A binder for this site on an HPr family phosphocarrier protein from Eubacteriales has a mixed chemical problem to solve. Exposed hydrocarbon side chains lie beside polar groups and backbone atoms. Covering the former is favorable, but covering the latter strips away water, whose hydrogen bonds then need replacing.

Target sequence: METATILLDNGDKVNRFVTAMSKYRCPIHLTTKRYKVDAKSLIGIFGMDLTKPLTVEIGTPNHQVEREQIDAVLQDLEEFAVSAAL

Starting binder: RREVIRFLREKLGMSDELIRQFFREFKEAYLRKFGEDDPEKEEAFLREIHEKIKRRFREMEAAQ

Structure prediction before any mutation:
């Protein structure tokens, strides 16, 4: 399981994030300390506090994801990185 | 229902494909929570989600 930190602080980023994550068949989740939602779920994402950084979890303990898919997901996440929001 | 579509398209810039995905997810969540097809409960649930999304959107704009 791989993780990355992102910020989805406007609707355009949410749209692009869900679209990008929907390309992958592997499980991808967005988590906070208190919540975990499917990264491909629009309704789930809007239930979270989007003013704060979110953790993306690629894969699960029970689902190994190919390195190639992990790398592709991480590349797509670069535009949503907290530092890119500067 | 039309208000929701308009908001998603105009304020959030969602494509028709994403809007369709939203309503598929909504229907699934509704049935999971209520277990029955009741138009009045469904409309109330949609309104609740719509208000929540509008609030999140406003919070994002304010944080800019």
């Amino acid at each position: 399981m791989e993780t990355a930190t992102i910020l989805l602080d406007n609707g355009d980023k949410v749209n692009r994030f869900v679209t990008a994550m929907s390309k992958y068949r592997c499980p991808i989740h967005l988590t906070t300390k208190r919540y975990k939602v499917d990264a491909k779920s629009l309704i789930g994402i809007f239930g979270m506090d989007l003013t704060k950084p979110l953790t993306v979890e690629i894969g699960t303990p029970n689902h190994q994801v190919e390195r190639e898919q992990i790398d592709a997901v991480l590349q797509d996440l670069e535009e949503f990185a907290v530092s890119a929001a500067l | 229902r039309r208000e929701v579509i308009r908001f998603l398209r105009e304020k959030l810039g969602m494509s028709d494909e994403l809007i369709r995905q939203f309503f598929r997810e909504f229907k699934e969540a509704y049935l999971r929570k209520f277990g029955e097809d009741d138009p009045e409960k469904e409309e109330a649930f949609l309104r609740e989600i719509h208000e929540k999304i509008k609030r999140r959107f406003r919070e994002m704009e304010a944080a800019q």

All structures and effects here come from comparing computed models of the complex, and none is measured.

The binder has three helices. Helix 2 faces target residues Lys40 to Ile43, helix 1 ends near target Asn15 and Phe46, and helix 3 runs past target Phe46 toward the loops bearing Asp9 and Leu50. Each variant is compared with the parent sequence, meaning the best design so far. Residues belong to the binder unless assigned to the target.

## Variant 1: positions 21 and 53

Gln21Met/Ile53Val leaves predicted binding about the same. In helix 2, Gln21 hydrogen-bonds to the backbone of target Lys40, whereas methionine only grazes target Val18, Ser22 and Lys40. In helix 3, valine rests against target Phe46 as isoleucine does. The lost hydrogen bond appears dispensable, and the parent sequence stays.

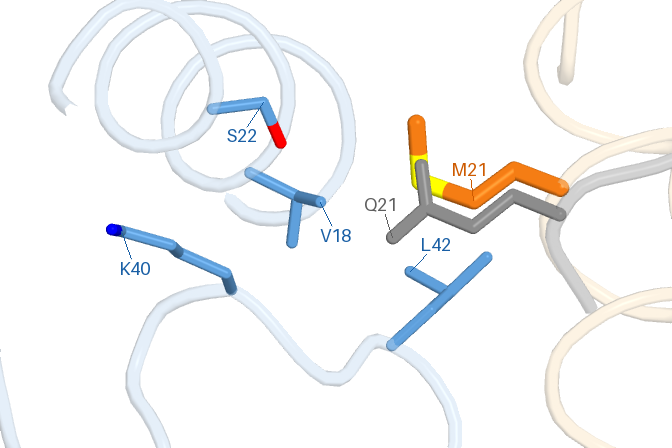
Gln21Met near target Val18, Ser22, Lys40 and Leu42, with the old side chain gray, the new one orange and target residues blue. Dashes in these pictures mark polar contacts in a single prediction; the text counts only contacts that most of the models share.

## Variant 2: positions 12 and 21

With Leu12Gln/Gln21Met, predicted binding is weaker, and the variant is dropped. Leu12, in helix 1, lies against target Phe46 while its backbone hydrogen-bonds to target Asn15. The variant has no reliable modelled placement. Since Met21 was tolerated before, suspicion falls on Gln12, whose polar amide is a poor substitute for hydrocarbon beside an aromatic ring.

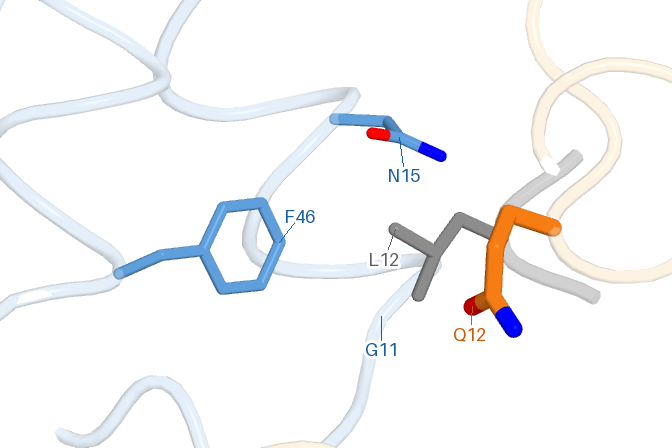
Leu12Gln beside target Gly11, Asn15 and Phe46.

## Variant 3: positions 12 and 36

Leu12Ile/Glu36Gly is expected to help, and it becomes the parent sequence. Isoleucine preserves the contacts with target Asn15 and Phe46, while loop position 36 has no lasting target contact either way. Elsewhere, Glu25 gains packing against target Leu42, and Arg56 loses its hydrogen bond to the backbone of target Phe46. The fit may shift subtly, but neither change can be credited alone.

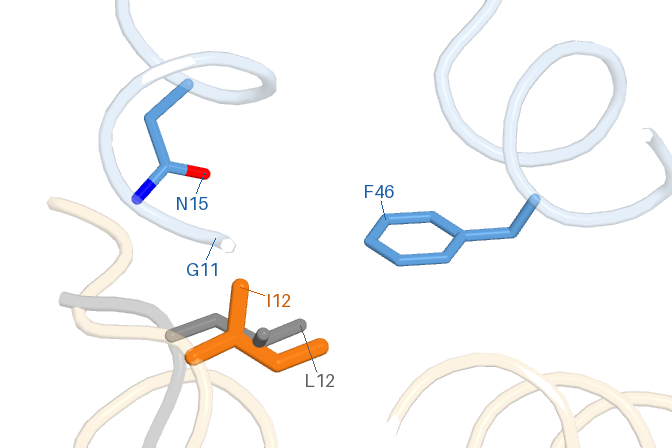
Leu12Ile beside target Gly11, Asn15 and Phe46.

## Variant 4: positions 18, 25 and 49

Predicted affinity decreases sharply with Leu18Ile/Glu25Gln/Ile49Thr, which is discarded. In the parent sequence, Leu18 of helix 2 packs against target Asn15 and Leu42, and Ile49 of helix 3 against target Ile43. Glu25 hydrogen-bonds to target Ser41 and to the backbone of target Leu42 and Ile43.

A carboxylate suits such a cluster because both oxygens accept hydrogen bonds, whereas glutamine is neutral and trades one oxygen for a donor. The other changes alter shape and reduce hydrophobic surface. With no dependable model of the complex, any of them could be responsible.

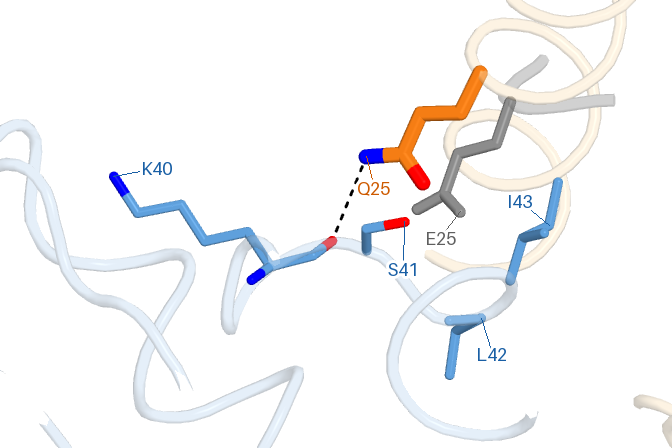
Glu25Gln beside target Lys40, Ser41, Leu42 and Ile43.

## Variant 5: positions 29, 50 and 53

Ala29Leu/His50Tyr/Ile53Val makes predicted binding stronger, and all three changes are carried forward. Ala29, in helix 2, has no steady target contact, but the longer leucine reaches target Ile43. Position 50 in helix 3 stays off the interface, and Val53 maintains the contact with target Phe46. Extra hydrophobic burial by Leu29 is the most plausible explanation, although it is not tested alone.

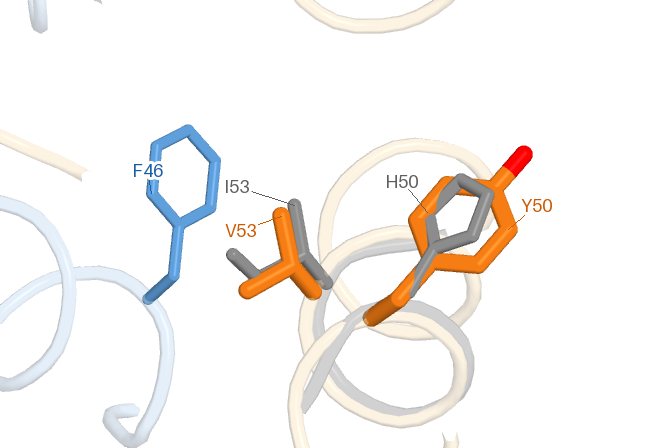
Ile53Val and His50Tyr, shown with target Phe46.

## Variant 6: positions 11 and 58

Lys11Arg/Arg58Glu has no appreciable effect on predicted affinity and is not retained. Neither position, in helices 1 and 3 respectively, touches the target consistently before or after. Even a charge reversal passes unnoticed, as is reasonable for a side chain that probably remains in water.

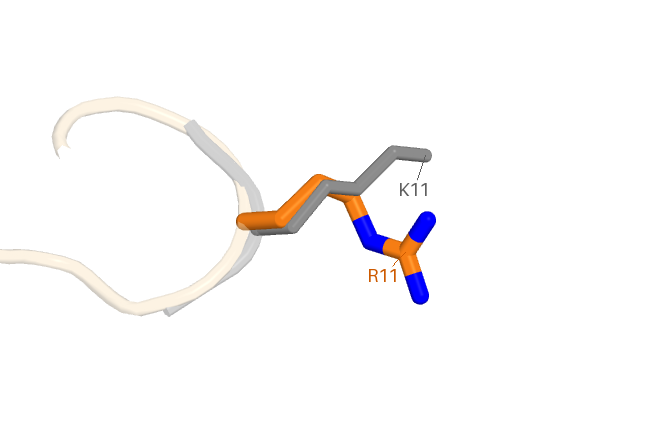
Lys11Arg, with no target residue close enough to draw.

## Variant 7: positions 33, 38 and 44

For Lys33Arg/Asp38Ser/Ala44Glu, predicted binding is essentially unchanged, so the parent sequence stands. These positions lie in helix 2, the following loop and helix 3. Old and new side chains alike lack stable target contacts, which is consistent with the outcome.

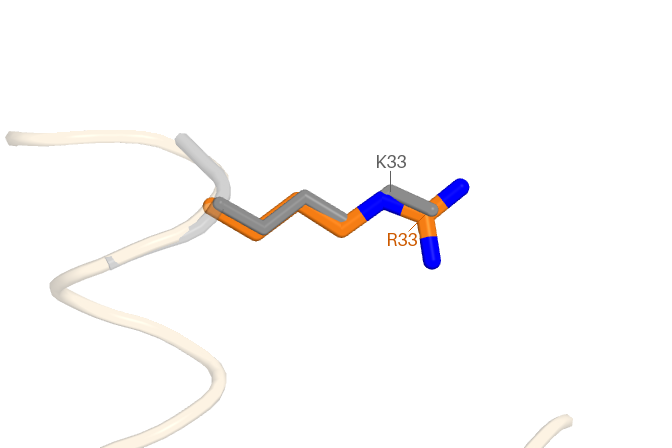
Lys33Arg, with no target residue within drawing range.

## Variant 8: positions 18 and 22

Leu18Phe/Phe22His is expected to hurt badly and is rejected. Leu18 covers target Asn15 and Leu42, and Phe22, one helical turn away, covers target Ile43. The model cannot place the variant with confidence. A rigid ring may crowd the space that leucine fills, while histidine brings polar nitrogens to a hydrocarbon surface.

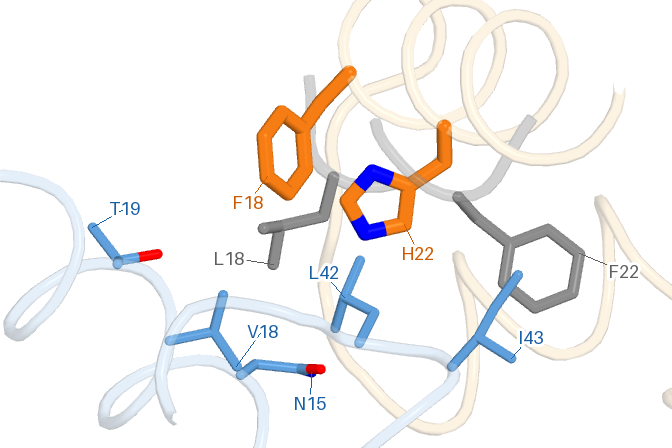
Leu18Phe and Phe22His laid onto the parent's pose, near target Asn15, Val18, Leu42 and Ile43.

## Variant 9: positions 18, 29 and 56

Leu18Met/Leu29Ala/Arg56Lys greatly weakens predicted binding and is set aside, with its docking left uncertain. In the parent sequence, Arg56 of helix 3 packs against target Phe46 and Met48 and hydrogen-bonds to the backbone of target Gly47 and Met48. Lysine keeps the charge but lacks the flat guanidinium group that can span neighboring carbonyls. Met18 is more flexible than leucine, and Ala29 previously fell short of target Ile43, so the loss may have several sources.

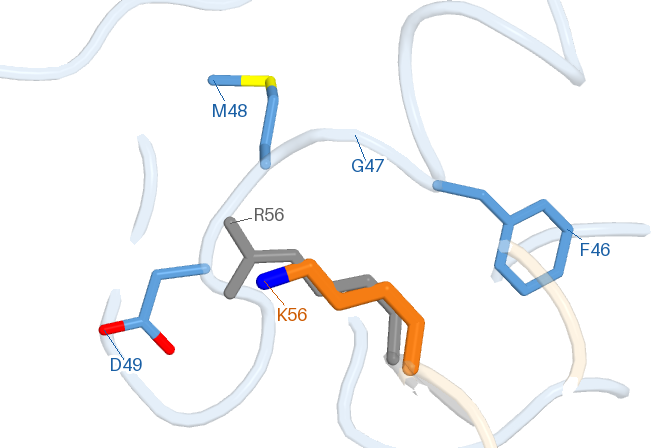
Arg56Lys beside target Phe46, Gly47, Met48 and Asp49.

## Variant 10: positions 1 and 38

Predicted affinity increases greatly with Arg1Met/Asp38Ser, the new parent sequence. Neither the N-terminal residue nor loop position 38 makes a steady target contact before or after, so the contacts do not explain the gain. Ser38 also appears in variant 7 without benefit, but its different companions there prevent us from crediting Met1 alone.

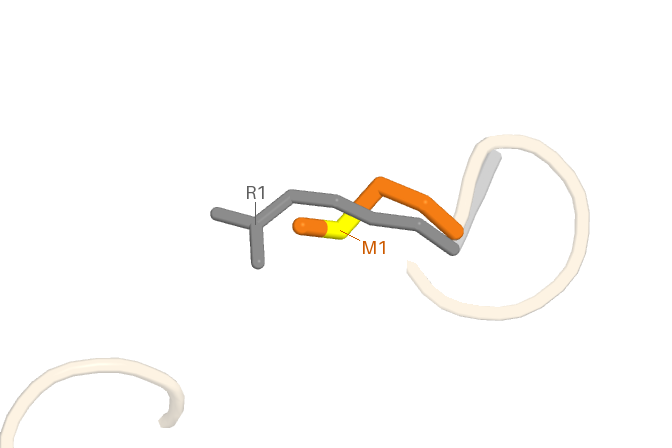
Arg1Met, with no target residue near enough to show.

## Variant 11: positions 18 and 25

With Leu18Ile/Glu25Asn, predicted binding is much weaker, and the changes are abandoned. No trustworthy arrangement of the complex emerges. Asparagine is shorter than glutamate and uncharged, so it may fail to reach or satisfy the donors of target Ser41, Leu42 and Ile43. However, Ile18, which branches closer to the backbone than leucine, is shared with variant 4 and could contribute to both losses.

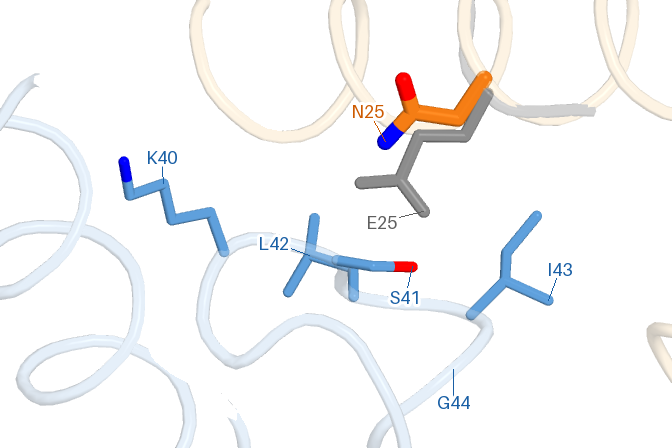
Glu25Asn laid onto the parent's pose, beside target Ser41, Leu42, Ile43 and Gly44.

## Variant 12: positions 12 and 60

Ile12Ala/Met60His lowers predicted affinity steeply and is not kept. Ala12 retains the backbone hydrogen bond to target Asn15 but loses target Phe46. Met60, in helix 3, packs against target Asp9, Asn10 and Leu50, whereas histidine keeps only Asn10.

The surroundings adjust, with Met14 meeting target Phe46, Arg56 meeting target Leu50 and Phe57 meeting target Gly11. Meanwhile, Gln21 leaves target Leu42, and hydrogen bonds from Gly13 to target Asn15 and from Arg56 to target Gly47 disappear. The new packing apparently cannot make up for these losses.

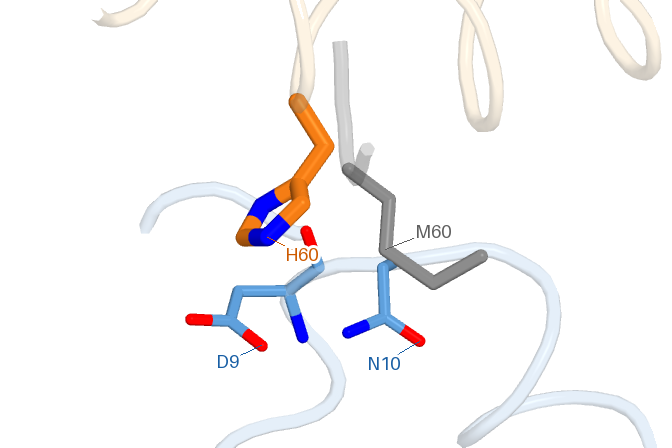
Met60His near target Asp9 and Asn10, with the old binder laid onto the new pose.

## Variant 13: positions 60 and 64

Met60Gln/Gln64Glu is expected to hurt substantially, and the parent sequence remains. The variant's position on the target is unresolved. Glutamine approximates methionine's length but offers a polar end to target Leu50. The terminal Gln64 hydrogen-bonds to the backbone of target Asp9, and glutamate would remove its side-chain donor while bringing negative charge near an acidic residue. Either effect could matter.

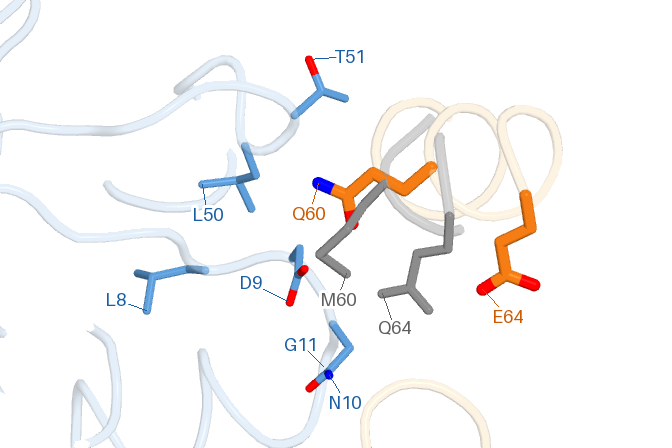
Met60Gln and Gln64Glu laid onto the parent's pose, near target Asp9, Asn10, Leu50 and Thr51.

## Variant 14: positions 25 and 52

Predicted binding is far weaker for Glu25Val/Lys52Leu, which is discarded without a convincing modelled complex. Valine's side chain cannot hydrogen-bond to target Ser41 or the adjoining backbone, and might cover those groups without replacing their water. Lys52, in helix 3, only brushes target Phe46, making position 25 the likelier cause. This time Leu18 is intact, which strengthens the case for glutamate.

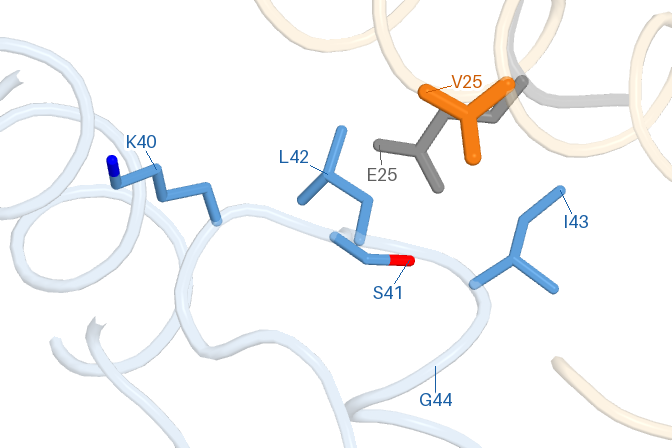
Glu25Val laid onto the parent's pose, beside target Ser41, Leu42, Ile43 and Gly44.

## Variant 15: positions 12, 14 and 22

Ile12Val/Met14Ile/Phe22Met brings a large drop in predicted affinity and is rejected. The shorter Val12 merely skims target Gly11, Asp12 and Phe46, and both it and Gly13 lose their backbone hydrogen bonds to target Asn15. Loop residue Ile14 adds target Asn15 to its contact with Leu42, and Met22 adds target Leu42 to its contact with Ile43.

Ser15 picks up a backbone hydrogen bond to target Asn15, but Gln21 leaves target Leu42, as does Leu18, which now meets target Val18. Even changes among hydrophobic residues can apparently disturb the fit.

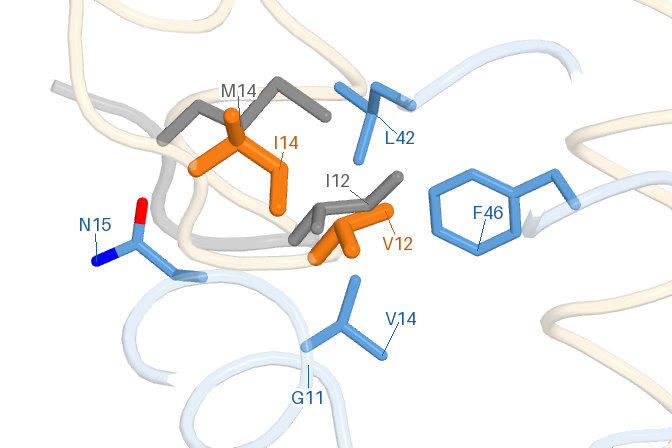
Met14Ile and Ile12Val near target Gly11, Asn15, Leu42 and Phe46.

## Variant 16: positions 18 and 60

Leu18Val/Met60Thr is expected to hurt severely and is not adopted. The model finds no secure way to seat it. Both replacements are shorter and beta-branched, a shape less favorable in helices. Val18 may fall short of target Leu42, and Thr60 of target Leu50, though their effects cannot be separated.

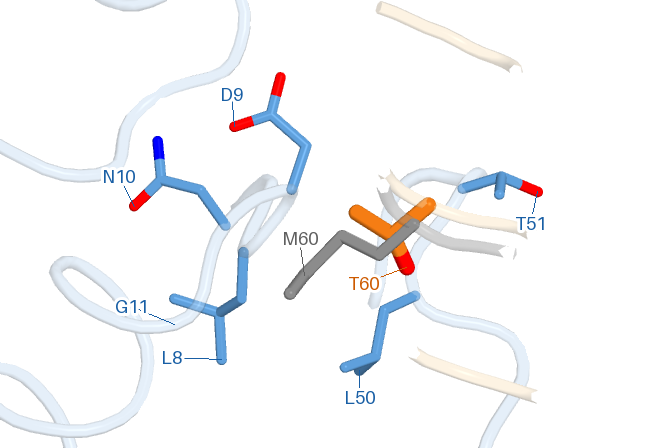
Met60Thr near target Asp9, Asn10, Leu50 and Thr51.

## What the site asks of a binder

The best design is variant 10, which carries Arg1Met/Leu12Ile/Ala29Leu/Glu36Gly/Asp38Ser/His50Tyr/Ile53Val. Its predicted binding is far stronger than that of the starting binder, and its interface is modelled confidently.

Final binder: MREVIRFLREKIGMSDELIRQFFREFKELYLRKFGGDSPEKEEAFLREIYEKVKRRFREMEAAQ

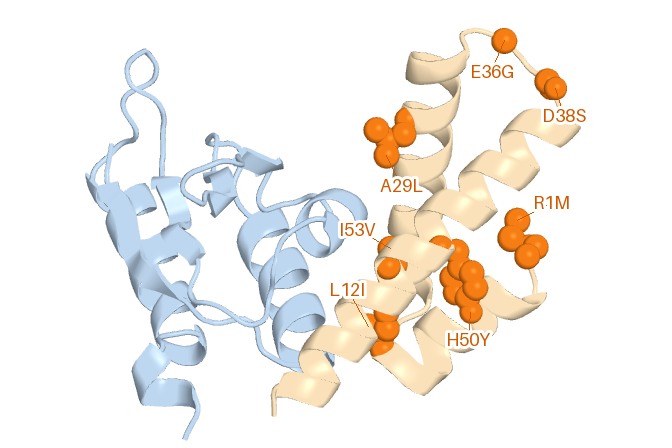
The final complex, with the target pale blue, the binder pale orange and side chains that differ from the start as orange spheres.

The predictions favor close hydrophobic coverage of target Leu42, Ile43 and Phe46. Met14 and Leu18 cover the first, Phe22, Leu29 and Ile49 the second, and Ile12, Val53 and Phe57 the third. Position 12 appears to need the reach of leucine or isoleucine, position 18 does best with leucine, and position 60 with methionine extending toward target Leu50.

They also favor polar partners for the target's backbone: the carboxylate of Glu25 at target Ser41 to Ile43, and the guanidinium of Arg56 at target Gly47 and Met48. The binder backbone at positions 12 and 13 pairs with target Asn15, while the hydrogen bond from Gln21 seems optional.

Because every variant combines changes, these preferences remain inferences. On that evidence, avoid shortened or polar side chains at positions 12 and 60, reshaped packing at 18 and 22, and replacements for Glu25 or Arg56.